# Editing a nanobody against a DUF309 protein

The surface this nanobody covers is mostly helical, mixing charged and hydrophobic side chains, with loops at its edges. It belongs to a DUF309 domain-containing protein from the Terrabacteria group, possibly just one domain of that protein. Every structure here, and every gain or loss in binding, is computed rather than measured.

Target sequence: MNTELPARQPNNRRTDPASAGDEAARRGPLPAKVLEGIRLFNAREFFEQHEALEEAWLAEPGPVRDLYRGILQIGVGFYHLERQNFRGARNLLSYGMDRLEPFEPACRGVDVRGLRAAALRCRTDLERLGRERITEFDRSLIPRVRLDESVQVAPGQGGSQTSAASANPKG

Starting nanobody: EVQLVESGGGLVQTGDSLRLSCAASGSAFDDMANAWFRQAPGKQRELVARVAGNGLIKYADFAKVRFTISRDTAKQTVYLQMSSLRPEDTAVYYCAVVNLRDGYWGQGTQVTVSS

Modelled complex:
Amino acid sequence: MNTELPARQPNNRRTDPASAGDEAARRGPLPAKVLEGIRLFNAREFFEQHEALEEAWLAEPGPVRDLYRGILQIGVGFYHLERQNFRGARNLLSYGMDRLEPFEPACRGVDVRGLRAAALRCRTDLERLGRERITEFDRSLIPRVRLDESVQVAPGQGGSQTSAASANPKG
Amino acid sequence: EVQLVESGGGLVQTGDSLRLSCAASGSAFDDMANAWFRQAPGKQRELVARVAGNGLIKYADFAKVRFTISRDTAKQTVYLQMSSLRPEDTAVYYCAVVNLRDGYWGQGTQVTVSS
């Protein structure tokens, strides 16, 4: 039996960006490991979110894995920012924004457009400050990943929702 | 660009050992994480073992006792030593090498464990 990684070689094979945006791949709940990674991102535990999202990314054969990778990269950008690594922060924010582009405006309940916009603002302000002023970066600009919780309810688990709790938490 | 080639799979009997190898080309392993995943027919791909760039190792629960991940950076090779193999270990085993920008997977190597 020859079972291979589904259709995708390493990300440098550049299959088809439209596959990353496939309508079917954009629907449905996120895996538990991705939800864990997002929770860690939103707690500003950027190294730990990287570990969770990397595991999820490596386990995902379909194009939606690039959603996980993009979130992961933005979080690692902030990890580097916290360590005053200017080049690392700038580069990883850029990589993550690029990786996420096909998933705009939203994918699997993740507000992708919001995240990309916040990452762009952070990178712009980081570049304005420059390497020598990196300690002046306004950490209040660091976003939370906004998540529509109603999308994450598995079939048959949907309890009654009586509030706007399905809206993503605010950072 | 990194290319990965897995080897060492095959047909073995319950209780046997196998060592899987994953040789990388094109760049050094430095600062990259290495992982083994497996996928049995009809099942989702699951982590077996991971070694981070800093050397920290994580195993899936089913692998903690029976499997060992290691790497030889001079040879750009990561290994998975599998001991006490069981029929439920039958799967295609994939290696992955990742850094913070990109990730690479091999084509997989079949491991079949007969009773």

Residues are numbered sequentially along each chain, with no antibody numbering scheme. The starting design has no reliable modelled position on the target. Each new design is made from, and compared with, the best design so far.

## G103→A

The binder's G103 lies in CDR3, the third binding loop, with no contacts yet to assign. How does G103→A affect the predicted favourability of binding?

It goes up, and the edit is kept. A103 rests against the target's W57, where its methyl group probably adds hydrophobic contact while making the loop less flexible.

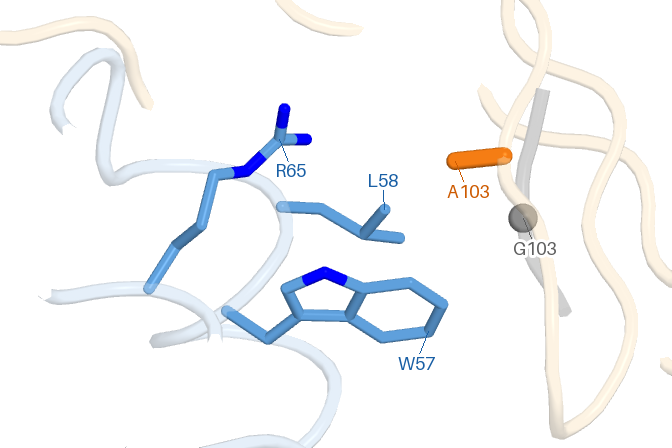
G103→A near the target's W57, L58 and R65, with the old side chain gray, the new one orange and target residues blue. Only one of the repeated predictions is pictured each time, with dashes for its possible hydrogen bonds; the text goes by what most predictions agree on, which may be fewer bonds.

## K58→Y

In CDR2, the binder's K58 forms a salt bridge with the target's E55. What happens to predicted affinity when K58→Y is introduced?

It falls sharply, and the binder can no longer be placed reliably. Uncharged tyrosine cannot make the salt bridge, which suggests that this pairing is an anchor.

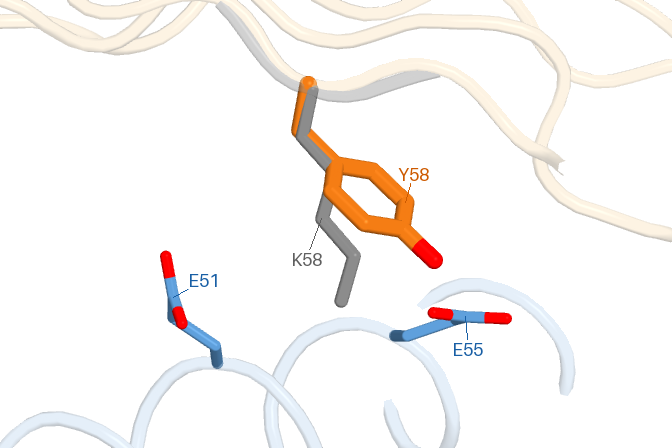
K58→Y overlaid on the earlier pose, beside the target's E51 and E55.

## A103→P

The binder's A103 sits against the target's W57. How would A103→P change the modelled engagement?

It weakens it greatly, leaving no convincing pose. Proline's ring may crowd the site or force an unsuitable bend in the backbone.

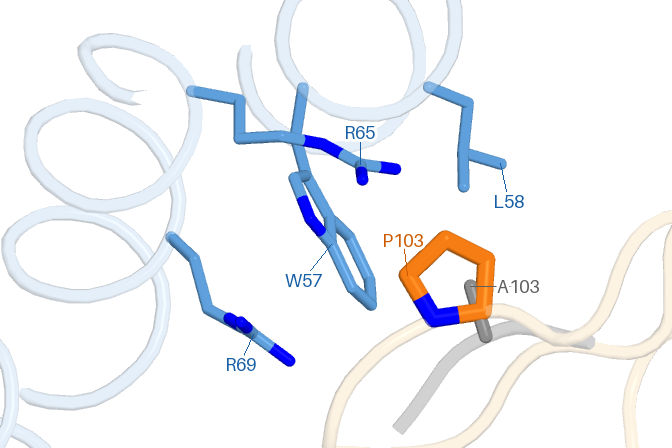
A103→P on the earlier pose, with the target's W57, L58, R65 and R69.

## N99→A

N99, in the binder's CDR3, only grazes the target's W57. With N99→A, would this be a poorer binder in the prediction?

Yes, a much poorer one, with no dependable pose. So faint a contact hardly explains the loss, though asparagine may help shape the loop.

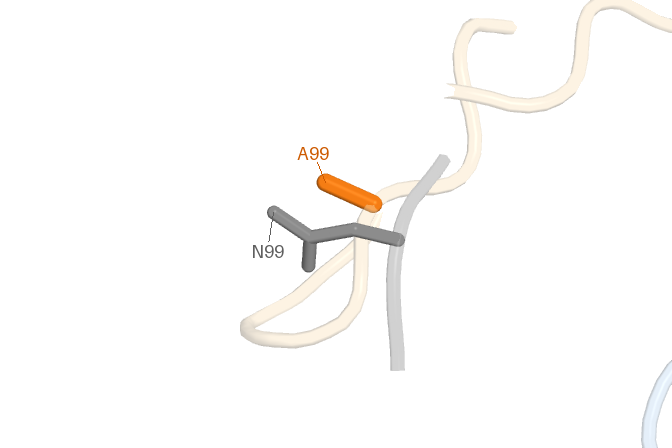
N99→A on the earlier pose, with no target residue near enough to draw.

## D102→G

Also in CDR3, the binder's D102 brushes the target's W57 and R69. Does D102→G strengthen the predicted hold?

No, it gets far weaker, and the pose becomes uncertain. Glycine may loosen the loop, and it removes a negative charge near the target's R69.

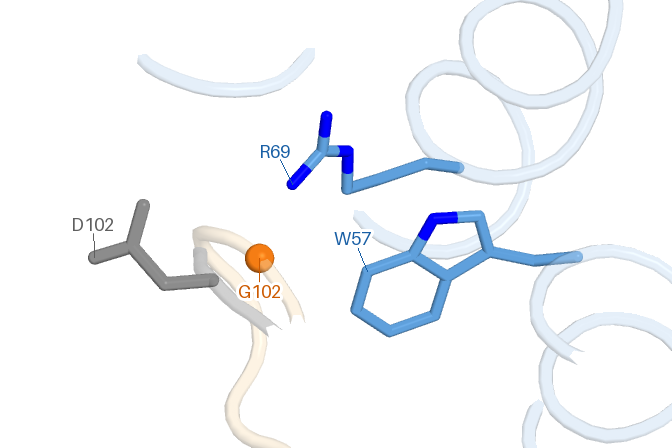
D102→G on the earlier pose, near the target's W57 and R69.

## L100→P

The binder's L100, in CDR3, lies against the target's V76 and L92, and its backbone hydrogen-bonds to Q73. What does L100→P do to the computed strength of the complex?

It strengthens it greatly, so the edit is carried forward. P100 keeps the hydrogen bond and the V76 contact, trading the target's L92 for L72, while the binder's V98 gains contact with the target's E54. Proline probably fixes the loop in a shape that fits these helices.

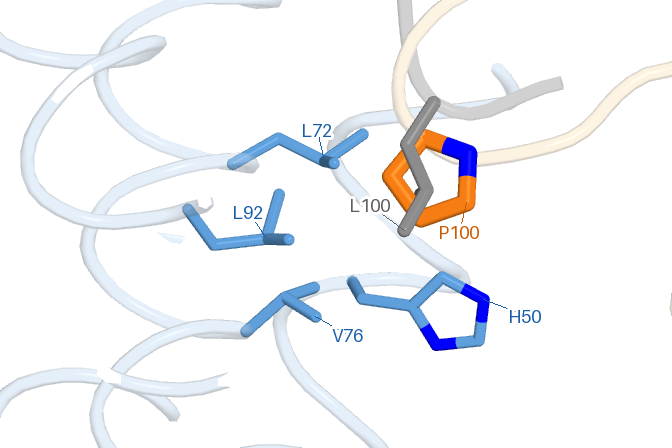
L100→P among the target's H50, L72, V76 and L92.

## R50→G, N54→I, L56→M and A103→V

In CDR2, the binder's R50 hydrogen-bonds to the target's H50 and forms salt bridges with its E51 and E54. The binder's N54 and L56 skim the target's F47, and A103 meets its W57. How do R50→G, N54→I, L56→M and A103→V together affect the predicted favourability of binding?

It drops steeply, and no reliable pose remains. Losing the arginine's salt bridges is a plausible cause, but no single edit can be blamed.

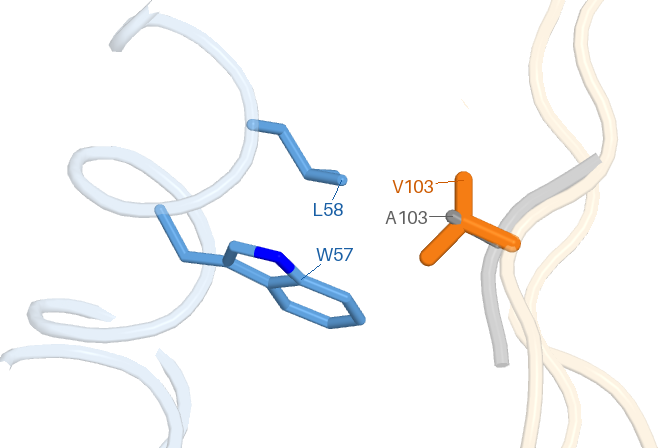
A103→V on the earlier pose, next to the target's W57 and L58.

## M32→R

M32, in the binder's CDR1, makes no lasting contact with the target. What happens to predicted affinity with M32→R?

It falls a long way, and the binder's placement becomes unclear. The contacts offer no explanation.

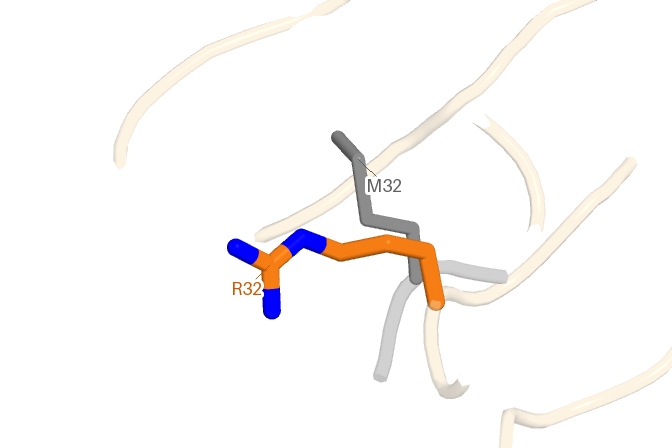
M32→R on the earlier pose, with no target residue within drawing range.

## N99→R

The binder's N99 lightly touches the target's W57. How would N99→R change the modelled engagement?

It weakens it severely, with no trustworthy pose. Since both a small and a large replacement fare badly, asparagine itself may support the loop's shape.

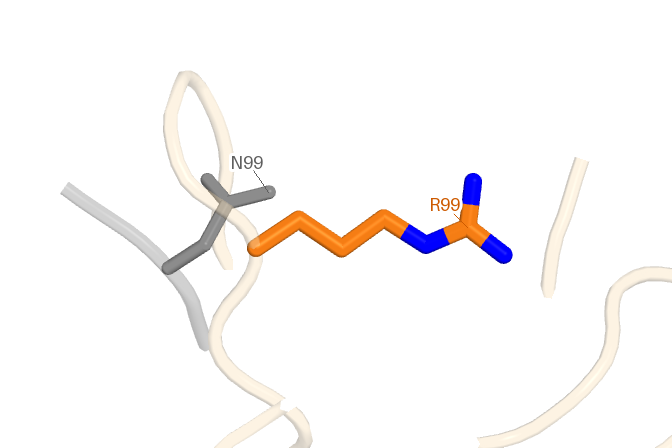
N99→R on the earlier pose, with no target residue close enough to show.

## A103→K

Suppose A103→K replaced the binder's methyl group against the target's W57 with a long, charged chain. Would the predicted binding be poorer?

Yes, far poorer, and no clear pose emerges. There are acidic target residues nearby, but lysine probably does not fit the space.

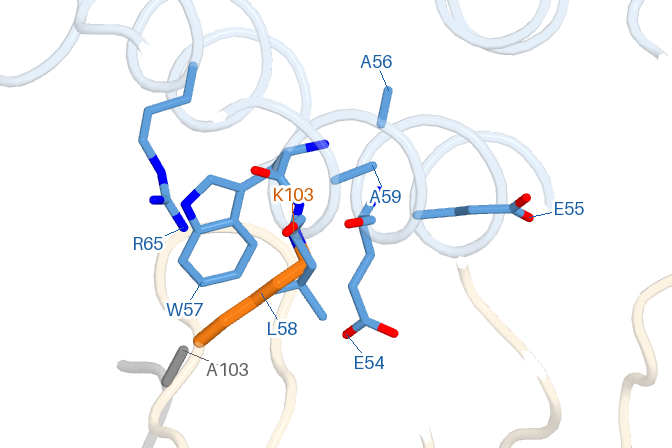
A103→K on the earlier pose, with the target's E54 through A59 and R65.

## A103→W

A103→W offers the target's W57 an aromatic neighbour in place of the binder's alanine. Does that strengthen the predicted hold?

No, it becomes much weaker, without a dependable pose. Aromatic rings can stack, but this site appears to have room for little more than a methyl group.

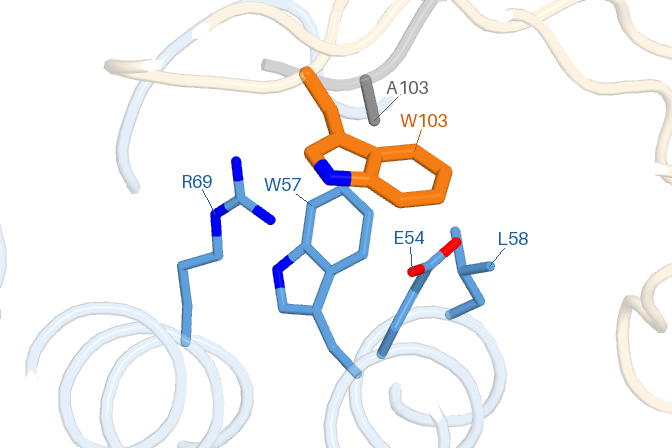
A103→W beside the target's E54, W57, L58 and R69.

## R101→E

The binder's R101, in CDR3, lies against the target's Y95 and hydrogen-bonds to it, while its backbone bonds to R69. What does R101→E do to the computed strength of the complex?

It weakens it. The binder shifts, and E101 forms a salt bridge with the target's R8, keeping the backbone bond and Y95 packing but losing the hydrogen bond to Y95. The new charge pair apparently cannot make up for that loss and the shift.

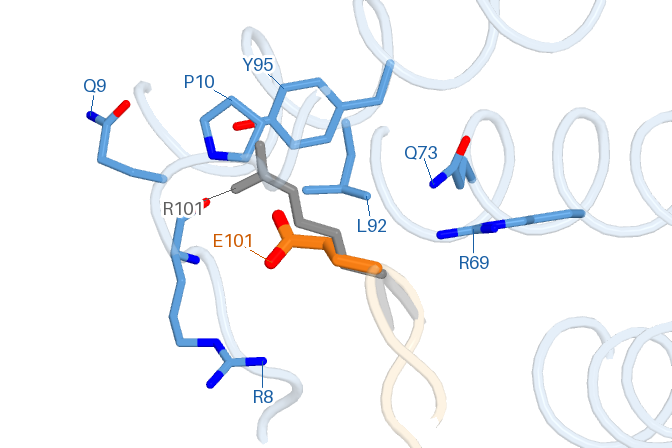
R101→E with the old binder laid onto the new pose, near target residues including R8, R69 and Y95.

## A28→G, L56→G, I57→T and K58→R

The binder's A28 (CDR1) and I57 (CDR2) have no steady target contacts, and L56 grazes the target's F47. The binder's K58 pairs with the target's E55 but lies near its like-charged K33. How do A28→G, L56→G, I57→T and K58→R affect the predicted favourability of binding?

It goes up, and all four are kept. G28, G56 and T57 make no lasting contacts. R58, still near the target's K33, retains the salt bridge, rests against the target's E51 and hydrogen-bonds to that residue's backbone. Arginine's broad charged tip may explain the gain, but its share is not isolated.

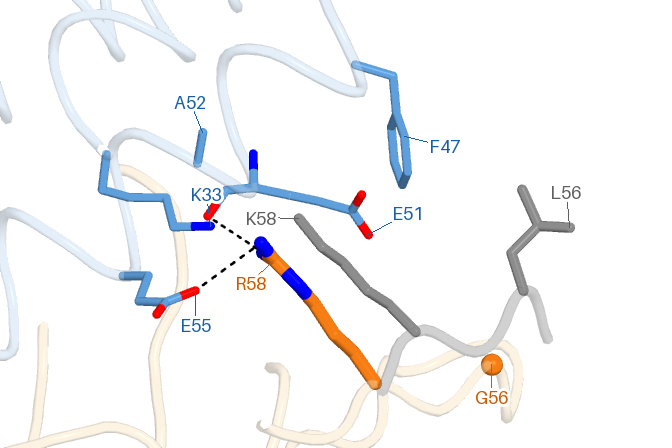
K58→R and L56→G near the target's K33, F47, E51, A52 and E55.

## R58→S

The binder's R58 engages the target's E51 and E55, close to K33. What happens to predicted affinity when R58→S is introduced?

It falls sharply. The pose shifts and S58 has no steady contact. Any relief from repulsion by the target's K33 seems outweighed by the lost interactions, and, as with tyrosine, the positive charge is gone.

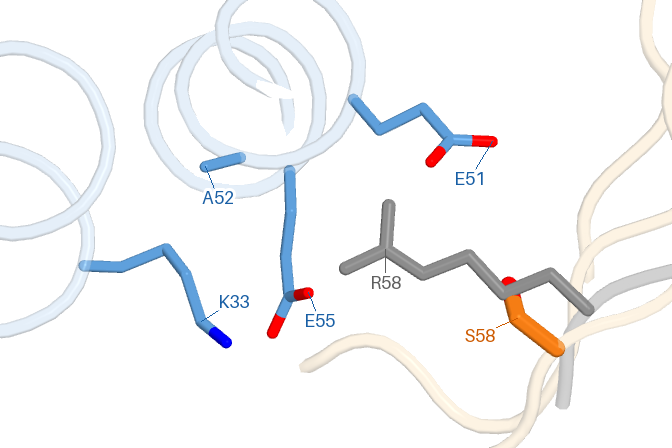
R58→S near the target's K33, E51, A52 and E55.

## M32→R alongside R58

In the best design so far, the binder's M32 still has no steady target contact. How would M32→R change the modelled engagement in this setting?

It weakens it. R32 finds no partner, the binder shifts, and its P100 loses contact with the target's L72. The effect seems indirect, perhaps through the way the binding loops pack together.

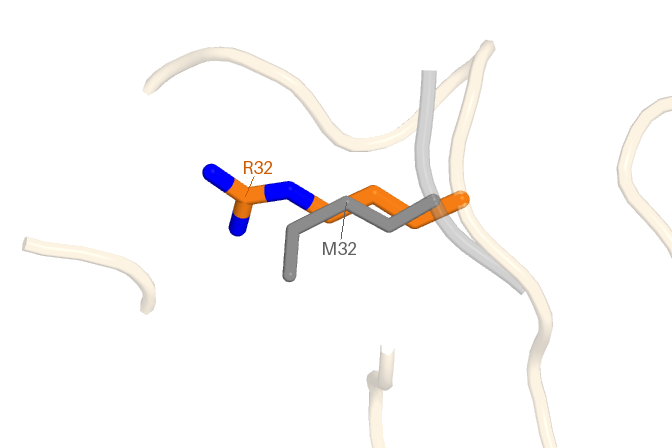
M32→R, with no target residue near enough to appear.

## The resulting nanobody

The best design overall carries A28→G, L56→G, I57→T, K58→R, L100→P and G103→A. It is predicted to bind far better than the start, with a confidently modelled interface.

Final sequence: EVQLVESGGGLVQTGDSLRLSCAASGSGFDDMANAWFRQAPGKQRELVARVAGNGGTRYADFAKVRFTISRDTAKQTVYLQMSSLRPEDTAVYYCAVVNPRDAYWGQGTQVTVSS

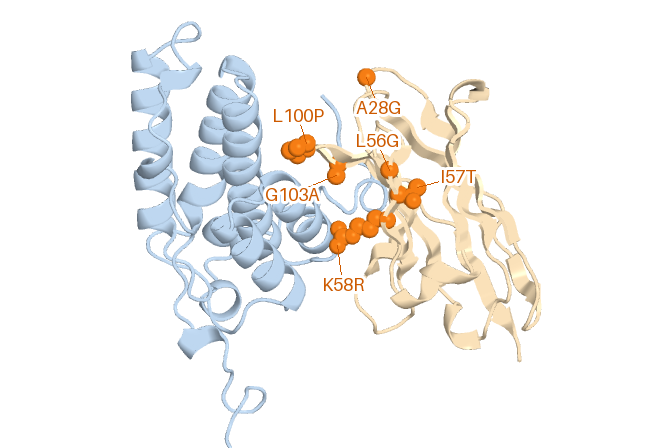
The final complex, with the target pale blue, the binder pale orange and side chains that differ from the start as orange spheres.

## What the predictions favour

The predictions favour positive charge in CDR2 facing the target's acidic helix. The binder's R50 pairs with the target's E51 and E54, and R58 with its E55.

In CDR3, they favour compact hydrophobic side chains: V98 against the target's E54, W57 and L58, P100 against its L72 and V76, and A103 against its W57. Arginine suits binder position 101, beside the target's Y95, and backbone hydrogen bonds from positions 100 and 101 reach the target's Q73 and R69.

The framework contributes too, though it was never edited. The binder's F37 meets the target's L58 and A59, L47 meets its E55, and W105 meets its P10, N11 and L58.

In the binder, the predictions argue against losing the charge at 58, reversing it at 101, or putting glycine, proline or a large side chain at 103. They also favour keeping M32, N99 and D102, which touch the target little or not at all, yet tolerate none of the replacements tried.